# Nanobody mutations at the surface of hydroxymyristoyl-ACP dehydratase

The surface covered by this nanobody consisted mostly of loops, with aromatic and other nonpolar side chains lying beside the start of a helix. It belonged to a hydroxymyristoyl-ACP dehydratase from the PVC group of bacteria. All structures and binding effects described here were predicted by a model, and none is an experimental finding.

Target sequence: MHIRTEIKQHMRSLDRAGGSPSADFVFPGAFTGFSGHFPGQPVLPGVCFIEAAVALLEAWHGREATVRQVSNAKFSRMVLPDQPVALRCVKFTNDDHGGRAAIVCEHDGAKAAEFVLDYDLVRDVKS

Starting nanobody: QVQLQESGGGLVQAGGSLRLSCAASGTVSELPGMGWYRQAPGKERELVAGIFVNGTTTYADSVKSRFTISRDNAKNTVYLQMNSLKPEDTAVYYCAAVTWLTAEVSYWGQGTQVTVSS

The two are predicted to dock like this:
């Protein structure tokens, strides 16, 4: 199973009506992204914050996306199983071909991660 | 880039104590977790203890109550206090560090030998 498909199952409170994408995520202990984790303490890895942001953009656009570049990535706070994390796009430009999104991830009122995605939108495909 | 340098290994009699140190240098802000693995001859490398930036610790069952991991945040150094040592603790001990990005061990030290004699 593609991990992005699994991540979408844990998305909550998607805001498609606003001008900026936002959603909450809650990952259970069984989430695949926690496997292989040192030293047996499950912590949401940075790649899963990035994949969640792509899932948010895909849900907001209604189209598949591919990441061209991740830049300015910083991670500062652990997110554990069953802890809510809010993803918000704080700077966003886009067109029919793709976009650039600055993403902030927050847990318990504090920043846990931030990064910028440059992405392309893929042609619509039946899901 | 991160480098891990272990020290404090050696030869000790059963029932004795040793303290291992691991100093991290380089881009240490990318490390939410550090810890120790060990490998005895003919065996696979196994987790001994770990400590995360939020203070959470974990221990292998075989070393609980005998070993204590701690961290000096100012020096980016983790310590393993090993008490009541047994011949079964004989191994090469490796410092390990986990990055935020993958949450898997991404950096290993060169290893330090601990030998516990009967």
């Amino acid at each position: 199973m593609h991990i992005r498909t699994e991540i979408k199952q844990h998305m909550r409170s998607l805001d498609r009506a606003g001008g900026s994408p936002s959603a909450d995520f809650v990952f259970p202990g069984a989430f695949t992204g926690f496997s292989g984790h040192f030293p047996g303490q499950p912590v949401l890895p940075g790649v899963c914050f990035i994949e969640a942001a792509v899932a948010l953009l895909e849900a907001w656009h209604g189209r598949e996306a591919t990441v061209r570049q991740v830049s300015n990535a910083k991670f500062s706070r652990m997110v554990l199983p069953d802890q809510p994390v809010a993803l918000r796009c704080v700077k966003f430009t886009n067109d029919d071909h793709g976009g650039r999104a600055a993403i902030v991830c927050e847990h318990d009122g504090a920043k846990a991660a931030e990064f910028v995605l440059d992405y392309d939108l893929v042609r619509d495909v039946k899901s | 880039q991160v480098q891990l340098q272990e020290s404090g290994g050696g030869l000790v009699q059963a029932g004795g104590s040793l303290r291992l140190s691991c100093a991290a240098s380089g881009t240490v802000s990318e490390l939410p977790g550090m810890g120790w693995y060990r490998q005895a001859p003919g065996k696979e490398r196994e987790l001994v203890a770990g400590i995360f930036v939020n203070g959470t610790t974990t221990y292998a069952d075989s070393v609980k109550s005998r070993f204590t991991i701690s961290r000096d945040n100012a020096k980016n150094t983790v310590y393993l206090q090993m008490n009541s040592l047994k011949p079964e603790d004989t191994a090469v001990y490796y410092c390990a560090a986990v990055t935020w990005l993958t949450a898997e061990v991404s950096y290993w030290g060169q290893g330090t030998q601990v030998t516990v004699s009967s």

Numbering runs sequentially along each chain, without an antibody scheme. Initially, the binder's Tyr37, Leu47, Phe52, Val98 and Val105 surrounded target Phe38, while Trp100 and Leu101 in CDR3 formed backbone hydrogen bonds with the start of the helix. Each round modified the best design so far, called the template.

## 1. Val98 to Asn, Thr102 to Tyr, Ala103 to Ile

Mutating Val98 to Asn, Thr102 to Tyr and Ala103 to Ile sharply decreased predicted affinity. Val98 had rested against target Phe38, Thr102 had grazed Pro45, and Ala103 had contacted Pro45 and hydrogen-bonded through its backbone to His37. The variant could not be placed reliably. A polar amide beside Phe38 or crowding near Pro45 could have been responsible.

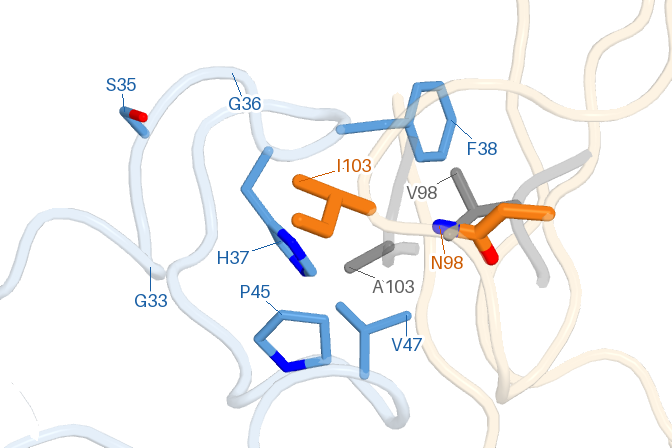
Ala103 to Ile and Val98 to Asn are laid onto the earlier pose near target His37, Phe38 and Pro45, with old side chains gray, new ones orange and target residues blue. In every panel, a dashed line is a polar contact in that particular model; a bond that most other predictions lack is treated as absent in the text.

## 2. Gly50 to Glu, Val98 to Met, Leu101 to Ile

With Gly50 to Glu, Val98 to Met and Leu101 to Ile, the nanobody was much less likely to bind, by the model. Gly50 and Val98 had flanked target Phe38, and Leu101 had bonded to the backbone of Gly46 and Val47. No dependable pose emerged. Burying a charge near Phe38 seemed a plausible cost, though no mutation was isolated.

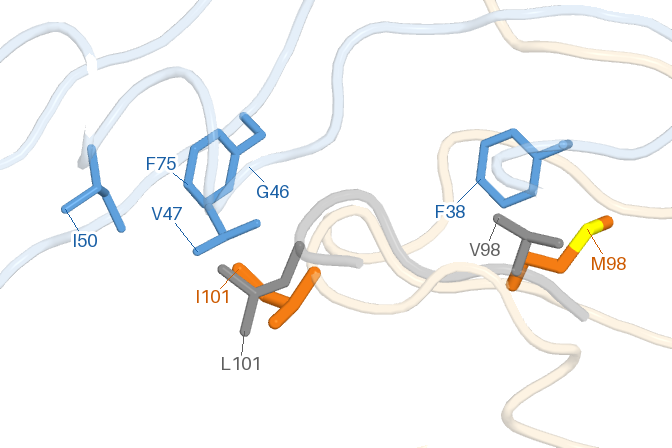
Leu101 to Ile and Val98 to Met are shown with target Phe38, Gly46, Val47 and Phe75.

## 3. Gly50 to Ile

Gly50 to Ile alone was expected to reduce affinity greatly. This CDR2 glycine had only brushed target Phe38 and Pro39, yet replacing it left the binding orientation uncertain. Its lack of a side chain probably made room for the target loop.

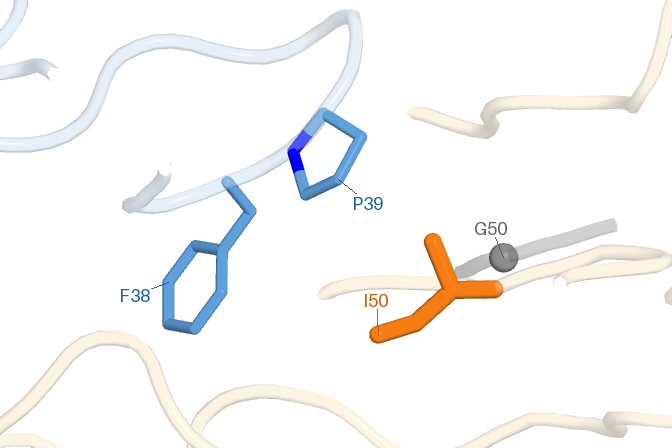
Gly50 to Ile is shown beside target Phe38 and Pro39.

## 4. Ala103 to Gly

Ala103 to Gly left predicted affinity about the same, and the starting design remained the template. Alanine's hydrogen bond to target His37 and packing against Pro45 gave way to glancing contacts with these residues and Gly36. The methyl group appeared dispensable.

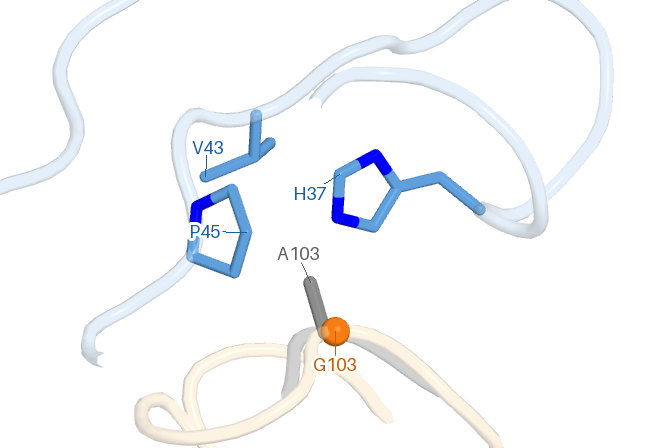
Ala103 to Gly is shown with target His37, Val43 and Pro45.

## 5. Asn54 to Asp, Ala103 to Gly, Glu104 to Arg

The variant combining Asn54 to Asp, Ala103 to Gly and Glu104 to Arg was predicted to bind more tightly and became the template. Asp54 kept the contact with target Met78, and Gly103 kept the backbone bond to His37 but no longer leaned on Pro45. Where Glu104 had scarcely reached target Gly36, Arg104 lay against it and hydrogen-bonded to the Ser35 backbone. Binder Leu101 lost its contact with target Phe75.

Arginine is a long hydrogen-bond donor, well suited to exposed loop carbonyls. That may have helped, but the gain could only be assigned to the combination.

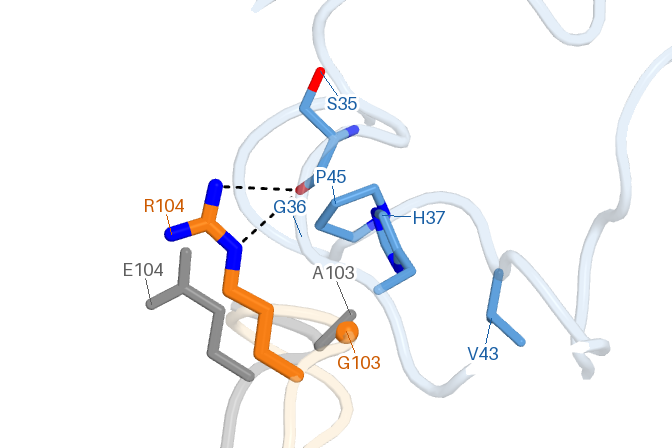
Ala103 to Gly and Glu104 to Arg are shown near target Ser35, Gly36 and His37.

## 6. Phe52 to Gly

After Phe52 to Gly, the modelled interface deteriorated severely. The CDR2 ring had bridged target Phe38, Gln41 and Met78, and without it the model found no convincing arrangement. Removing it probably left a cavity between separate target loops.

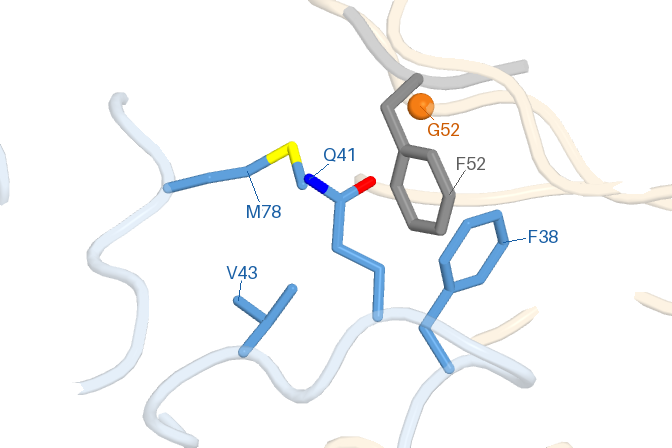
Phe52 to Gly is shown among target Phe38, Gln41, Val43 and Met78.

## 7. Gly50 to Trp, Asp54 to Asn, Thr58 to Ile

Gly50 to Trp, Asp54 to Asn and Thr58 to Ile together caused a large decrease in predicted affinity. Gly50 and Thr58 had skimmed the target's Phe38 loop, while Asp54 had met Met78. The new contacts could not be established. Asn54 had been accommodated before, and round 3 suggested bulk at position 50 as the likeliest problem.

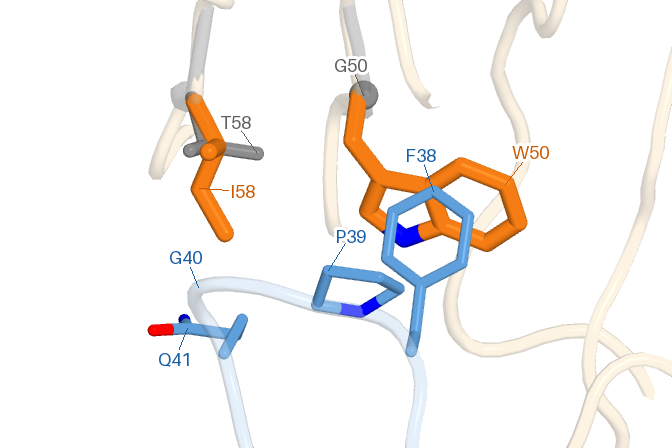
Thr58 to Ile and Gly50 to Trp are laid onto the earlier pose beside target Phe38, Pro39, Gly40 and Gln41.

## 8. Leu101 to Phe, Gly103 to Ala, Val105 to Ile

With Leu101 to Phe, Gly103 to Ala and Val105 to Ile, predicted binding was essentially unchanged, so the template stayed. Phe101 preserved the bonds to target Gly46 and Val47, as was reasonable for bonds made by the main chain. Ile105 still met Phe38, and Ala103 traded the His37 bond for packing against Val43 and Pro45. These larger nonpolar residues apparently fitted without a net benefit.

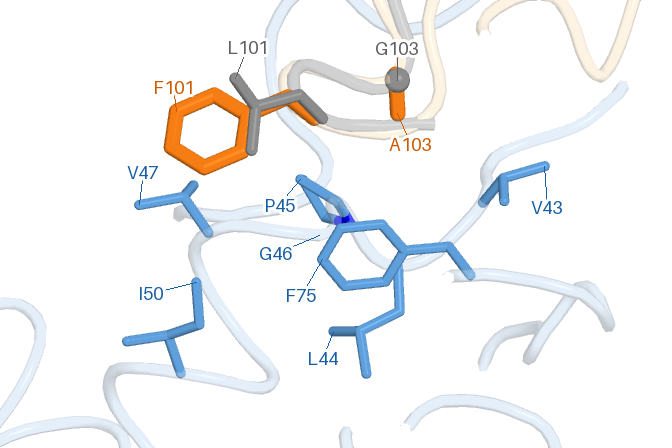
Leu101 to Phe and Gly103 to Ala are shown with target Val43, Pro45, Gly46 and Val47.

## 9. Thr56 to Ser

Thr56 to Ser made no appreciable difference to expected affinity and was not kept. Packing against target Gln41 became a hydrogen bond to it. Such bonds often gain little because they replace bonds to water.

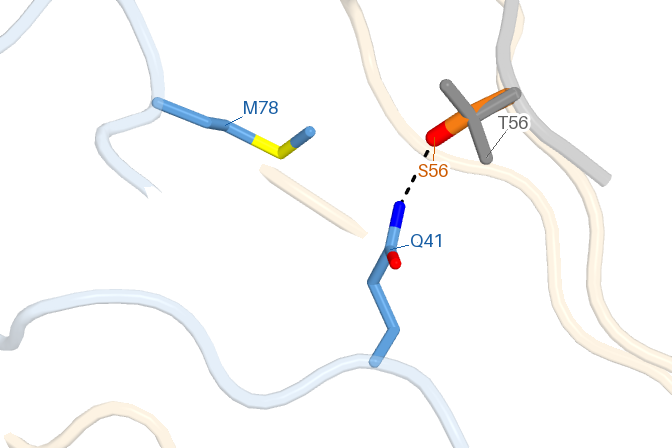
Thr56 to Ser is shown near target Gln41 and Met78.

## 10. Pro32 to Leu

Pro32 to Leu was expected to enhance affinity greatly, and this variant became the template. In CDR1, proline had contacted target Met78, whereas leucine reached both Met78 and Val43. The longer side chain probably covered this nonpolar patch more completely, although freeing the backbone from proline's constraint might also have helped.

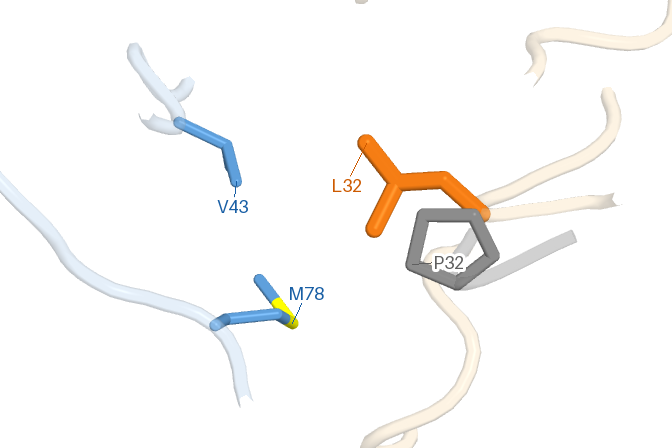
Pro32 to Leu is shown with target Val43 and Met78.

## 11. Gly35 to Leu, Leu101 to Val, Gly103 to Asn

A variant carrying Gly35 to Leu, Leu101 to Val and Gly103 to Asn was predicted to bind more weakly. Both glycines had made only faint contacts in this template. Leu35 now pressed against target Phe38, while Asn103 met His37 and Pro45 and bonded to the Val43 backbone. Val101 retained its backbone bonds and the Phe75 contact, which the template had regained, but lost packing against Gly46 and Val47.

Elsewhere, binder Val53 gained target Met78, and binder Phe52 lost Val43. The added contacts apparently failed to compensate for disturbed packing.

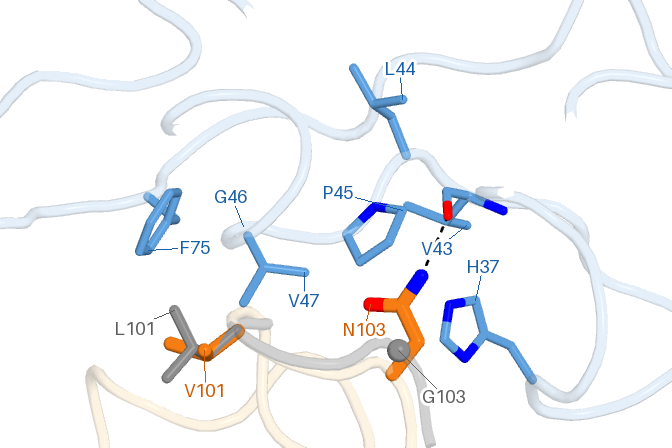
Leu101 to Val and Gly103 to Asn are shown with target His37, Val43, Pro45, Gly46, Val47 and Phe75.

## 12. Met34 to Ser, Gly35 to Thr, Val53 to Leu

Following Met34 to Ser, Gly35 to Thr and Val53 to Leu, the modelled interface deteriorated. Position 34 lost its slight touch on target Phe38, and position 53 still made no lasting contact. Binder Thr35 and Thr58 settled against Phe38, but Tyr37 lost it. Rearrangement around that ring may have been costly, as may shrinking a methionine that usually points into the nanobody core.

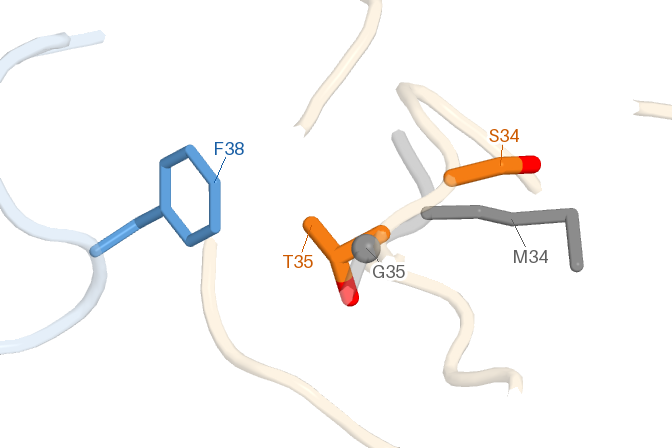
Gly35 to Thr and Met34 to Ser are shown beside target Phe38.

## 13. Ile51 to Val

Ile51 to Val left the nanobody about as likely to bind, by the model, and was not adopted. Only a marginal contact with target Phe38 disappeared, consistent with a minor interface role.

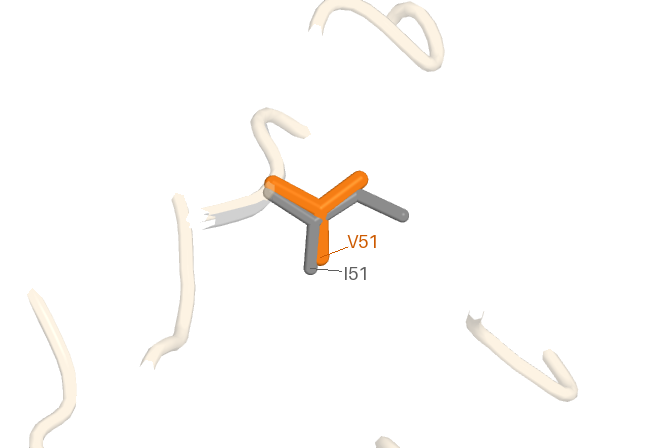
Ile51 to Val is shown with no target residue close enough to draw.

## 14. Trp100 to Tyr, Thr102 to Ala, Val105 to Ser

Combining Trp100 to Tyr, Thr102 to Ala and Val105 to Ser decreased predicted affinity steeply. Trp100 had covered target Phe75, Ser76, Arg77 and Met78 while bonding to the Gly46 backbone. Val105 had contacted Phe38, and Thr102 had just reached Pro45. No trustworthy pose remained, perhaps because the smaller ring and the polar serine both gave up nonpolar coverage.

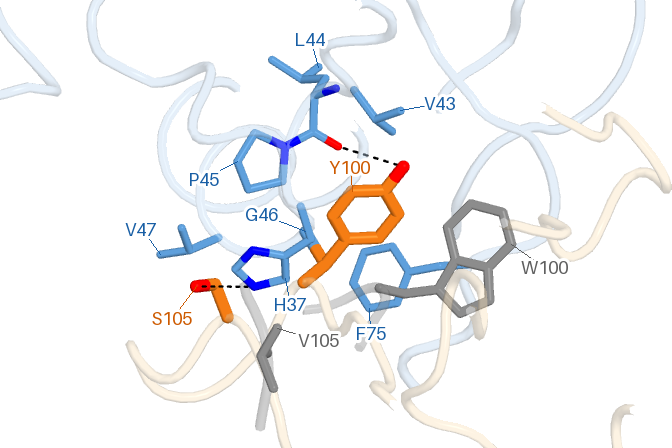
Trp100 to Tyr and Val105 to Ser are shown with target His37, Pro45, Gly46 and Phe75.

## 15. Phe52 to Met, Leu101 to Glu, Thr102 to Ile

Phe52 to Met, Leu101 to Glu and Thr102 to Ile made binding far less likely, by the model. Phe52 had spanned target Phe38, Gln41, Val43 and Met78, Leu101 had covered Gly46, Val47 and Phe75, and Thr102 had bordered Pro45. The variant's placement was uncertain. Either losing the ring or putting a charge against nonpolar surface could have explained the result.

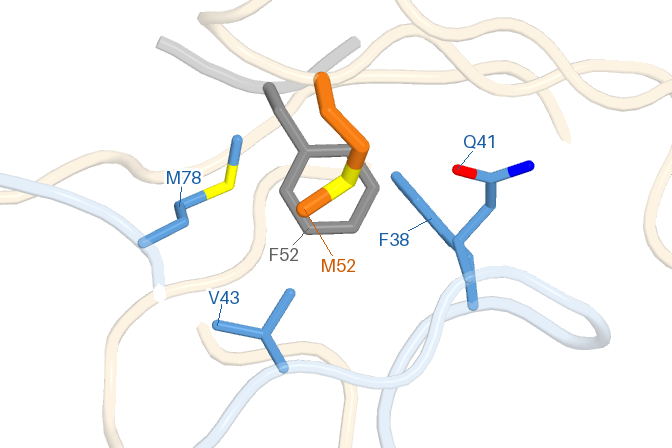
Phe52 to Met is shown among target Phe38, Gln41, Val43 and Met78.

## 16. Gly35 to Leu, Phe52 to Tyr, Trp100 to Leu

Together, Gly35 to Leu, Phe52 to Tyr and Trp100 to Leu were expected to reduce affinity drastically. They added bulk and a hydroxyl near target Phe38 and removed the broad ring lying along Phe75 to Met78. Without a reliable pose, crowding could not be distinguished from lost coverage.

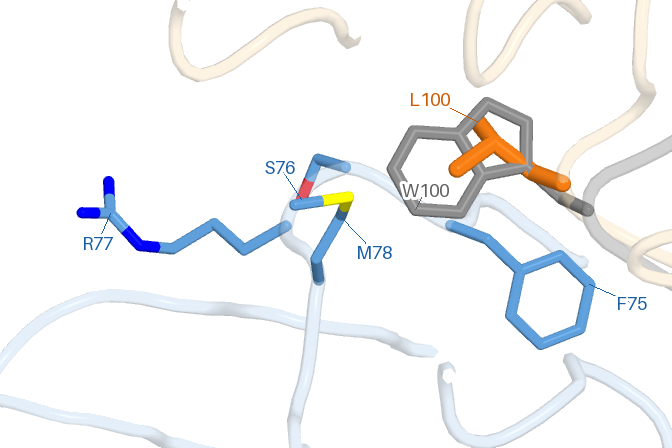
Trp100 to Leu is shown beside target Phe75, Ser76, Arg77 and Met78.

## 17. Thr102 to Leu

With Thr102 to Leu, predicted affinity held roughly steady, and the template was retained. Threonine had grazed target Pro45, and leucine merely grazed Pro45 and Val47. The extra hydrophobic surface seemingly found little to cover.

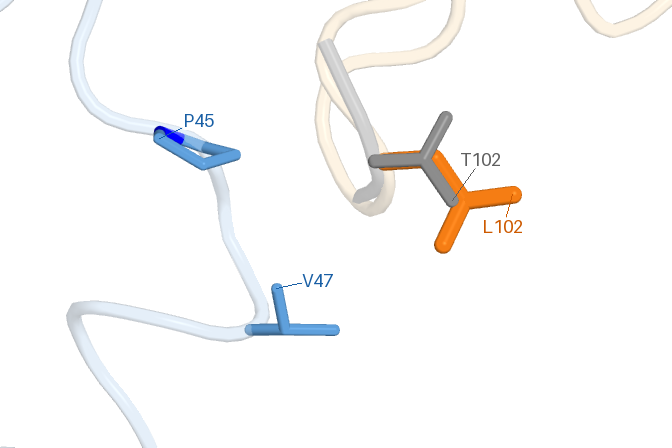
Thr102 to Leu is shown near target Pro45 and Val47.

## 18. Leu32 to Pro, Phe52 to Thr, Val98 to Met

The variant with Leu32 to Pro, Phe52 to Thr and Val98 to Met was predicted to bind much more weakly. Pro32 lost hold of target Val43 and Met78, and Thr52 retained only Met78. Met98 still contacted target Phe38, but binder Leu47 no longer did. The result agreed with the single mutations of rounds 6 and 10, while Met98's share remained unclear.

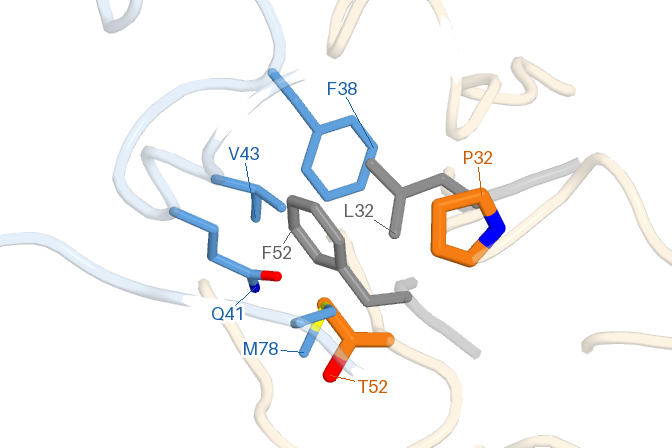
Phe52 to Thr and Leu32 to Pro are shown with target Phe38, Gln41, Val43 and Met78.

## The resulting design and what the target wants

The best design came from round 10 and carried Pro32 to Leu, Asn54 to Asp, Ala103 to Gly and Glu104 to Arg. It had a confidently modelled interface and was predicted to bind far more tightly than the starting nanobody.

Final sequence: QVQLQESGGGLVQAGGSLRLSCAASGTVSELLGMGWYRQAPGKERELVAGIFVDGTTTYADSVKSRFTISRDNAKNTVYLQMNSLKPEDTAVYYCAAVTWLTGRVSYWGQGTQVTVSS

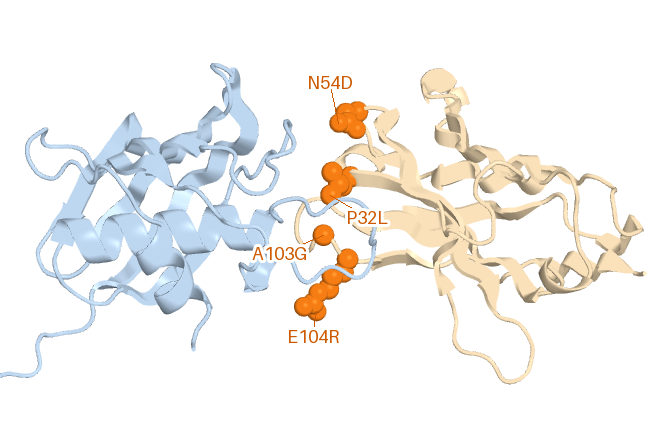
The whole final complex is shown with the target pale blue, the binder pale orange and side chains that differ from the start as orange spheres.

The predictions favored a nonpolar pocket around target Phe38, lined by binder Tyr37, Leu47, Phe52, Val98 and Val105, with Gly50 apparently leaving room. They also favored covering target Val43 and Met78 with leucine at position 32 and phenylalanine at 52. Single mutations gave the clearest support for Leu32, Gly50 and Phe52.

In CDR3, the favored designs combined the broad ring of Trp100 with a sizeable hydrophobic residue at 101, both hydrogen-bonded through the backbone to the start of the target helix. That evidence came from combined mutations, as did the support for Asp54 and Arg104, and Arg104 was not among the final design's steady contacts. Positions 51, 56, 102 and 103 tolerated the single changes tried.

By these predictions, a binder should avoid bulk at position 50 and loss of the ring at 52. Less certainly, it should avoid enlarging Gly35, shrinking Trp100, or placing polar side chains at 98, 101 and 105.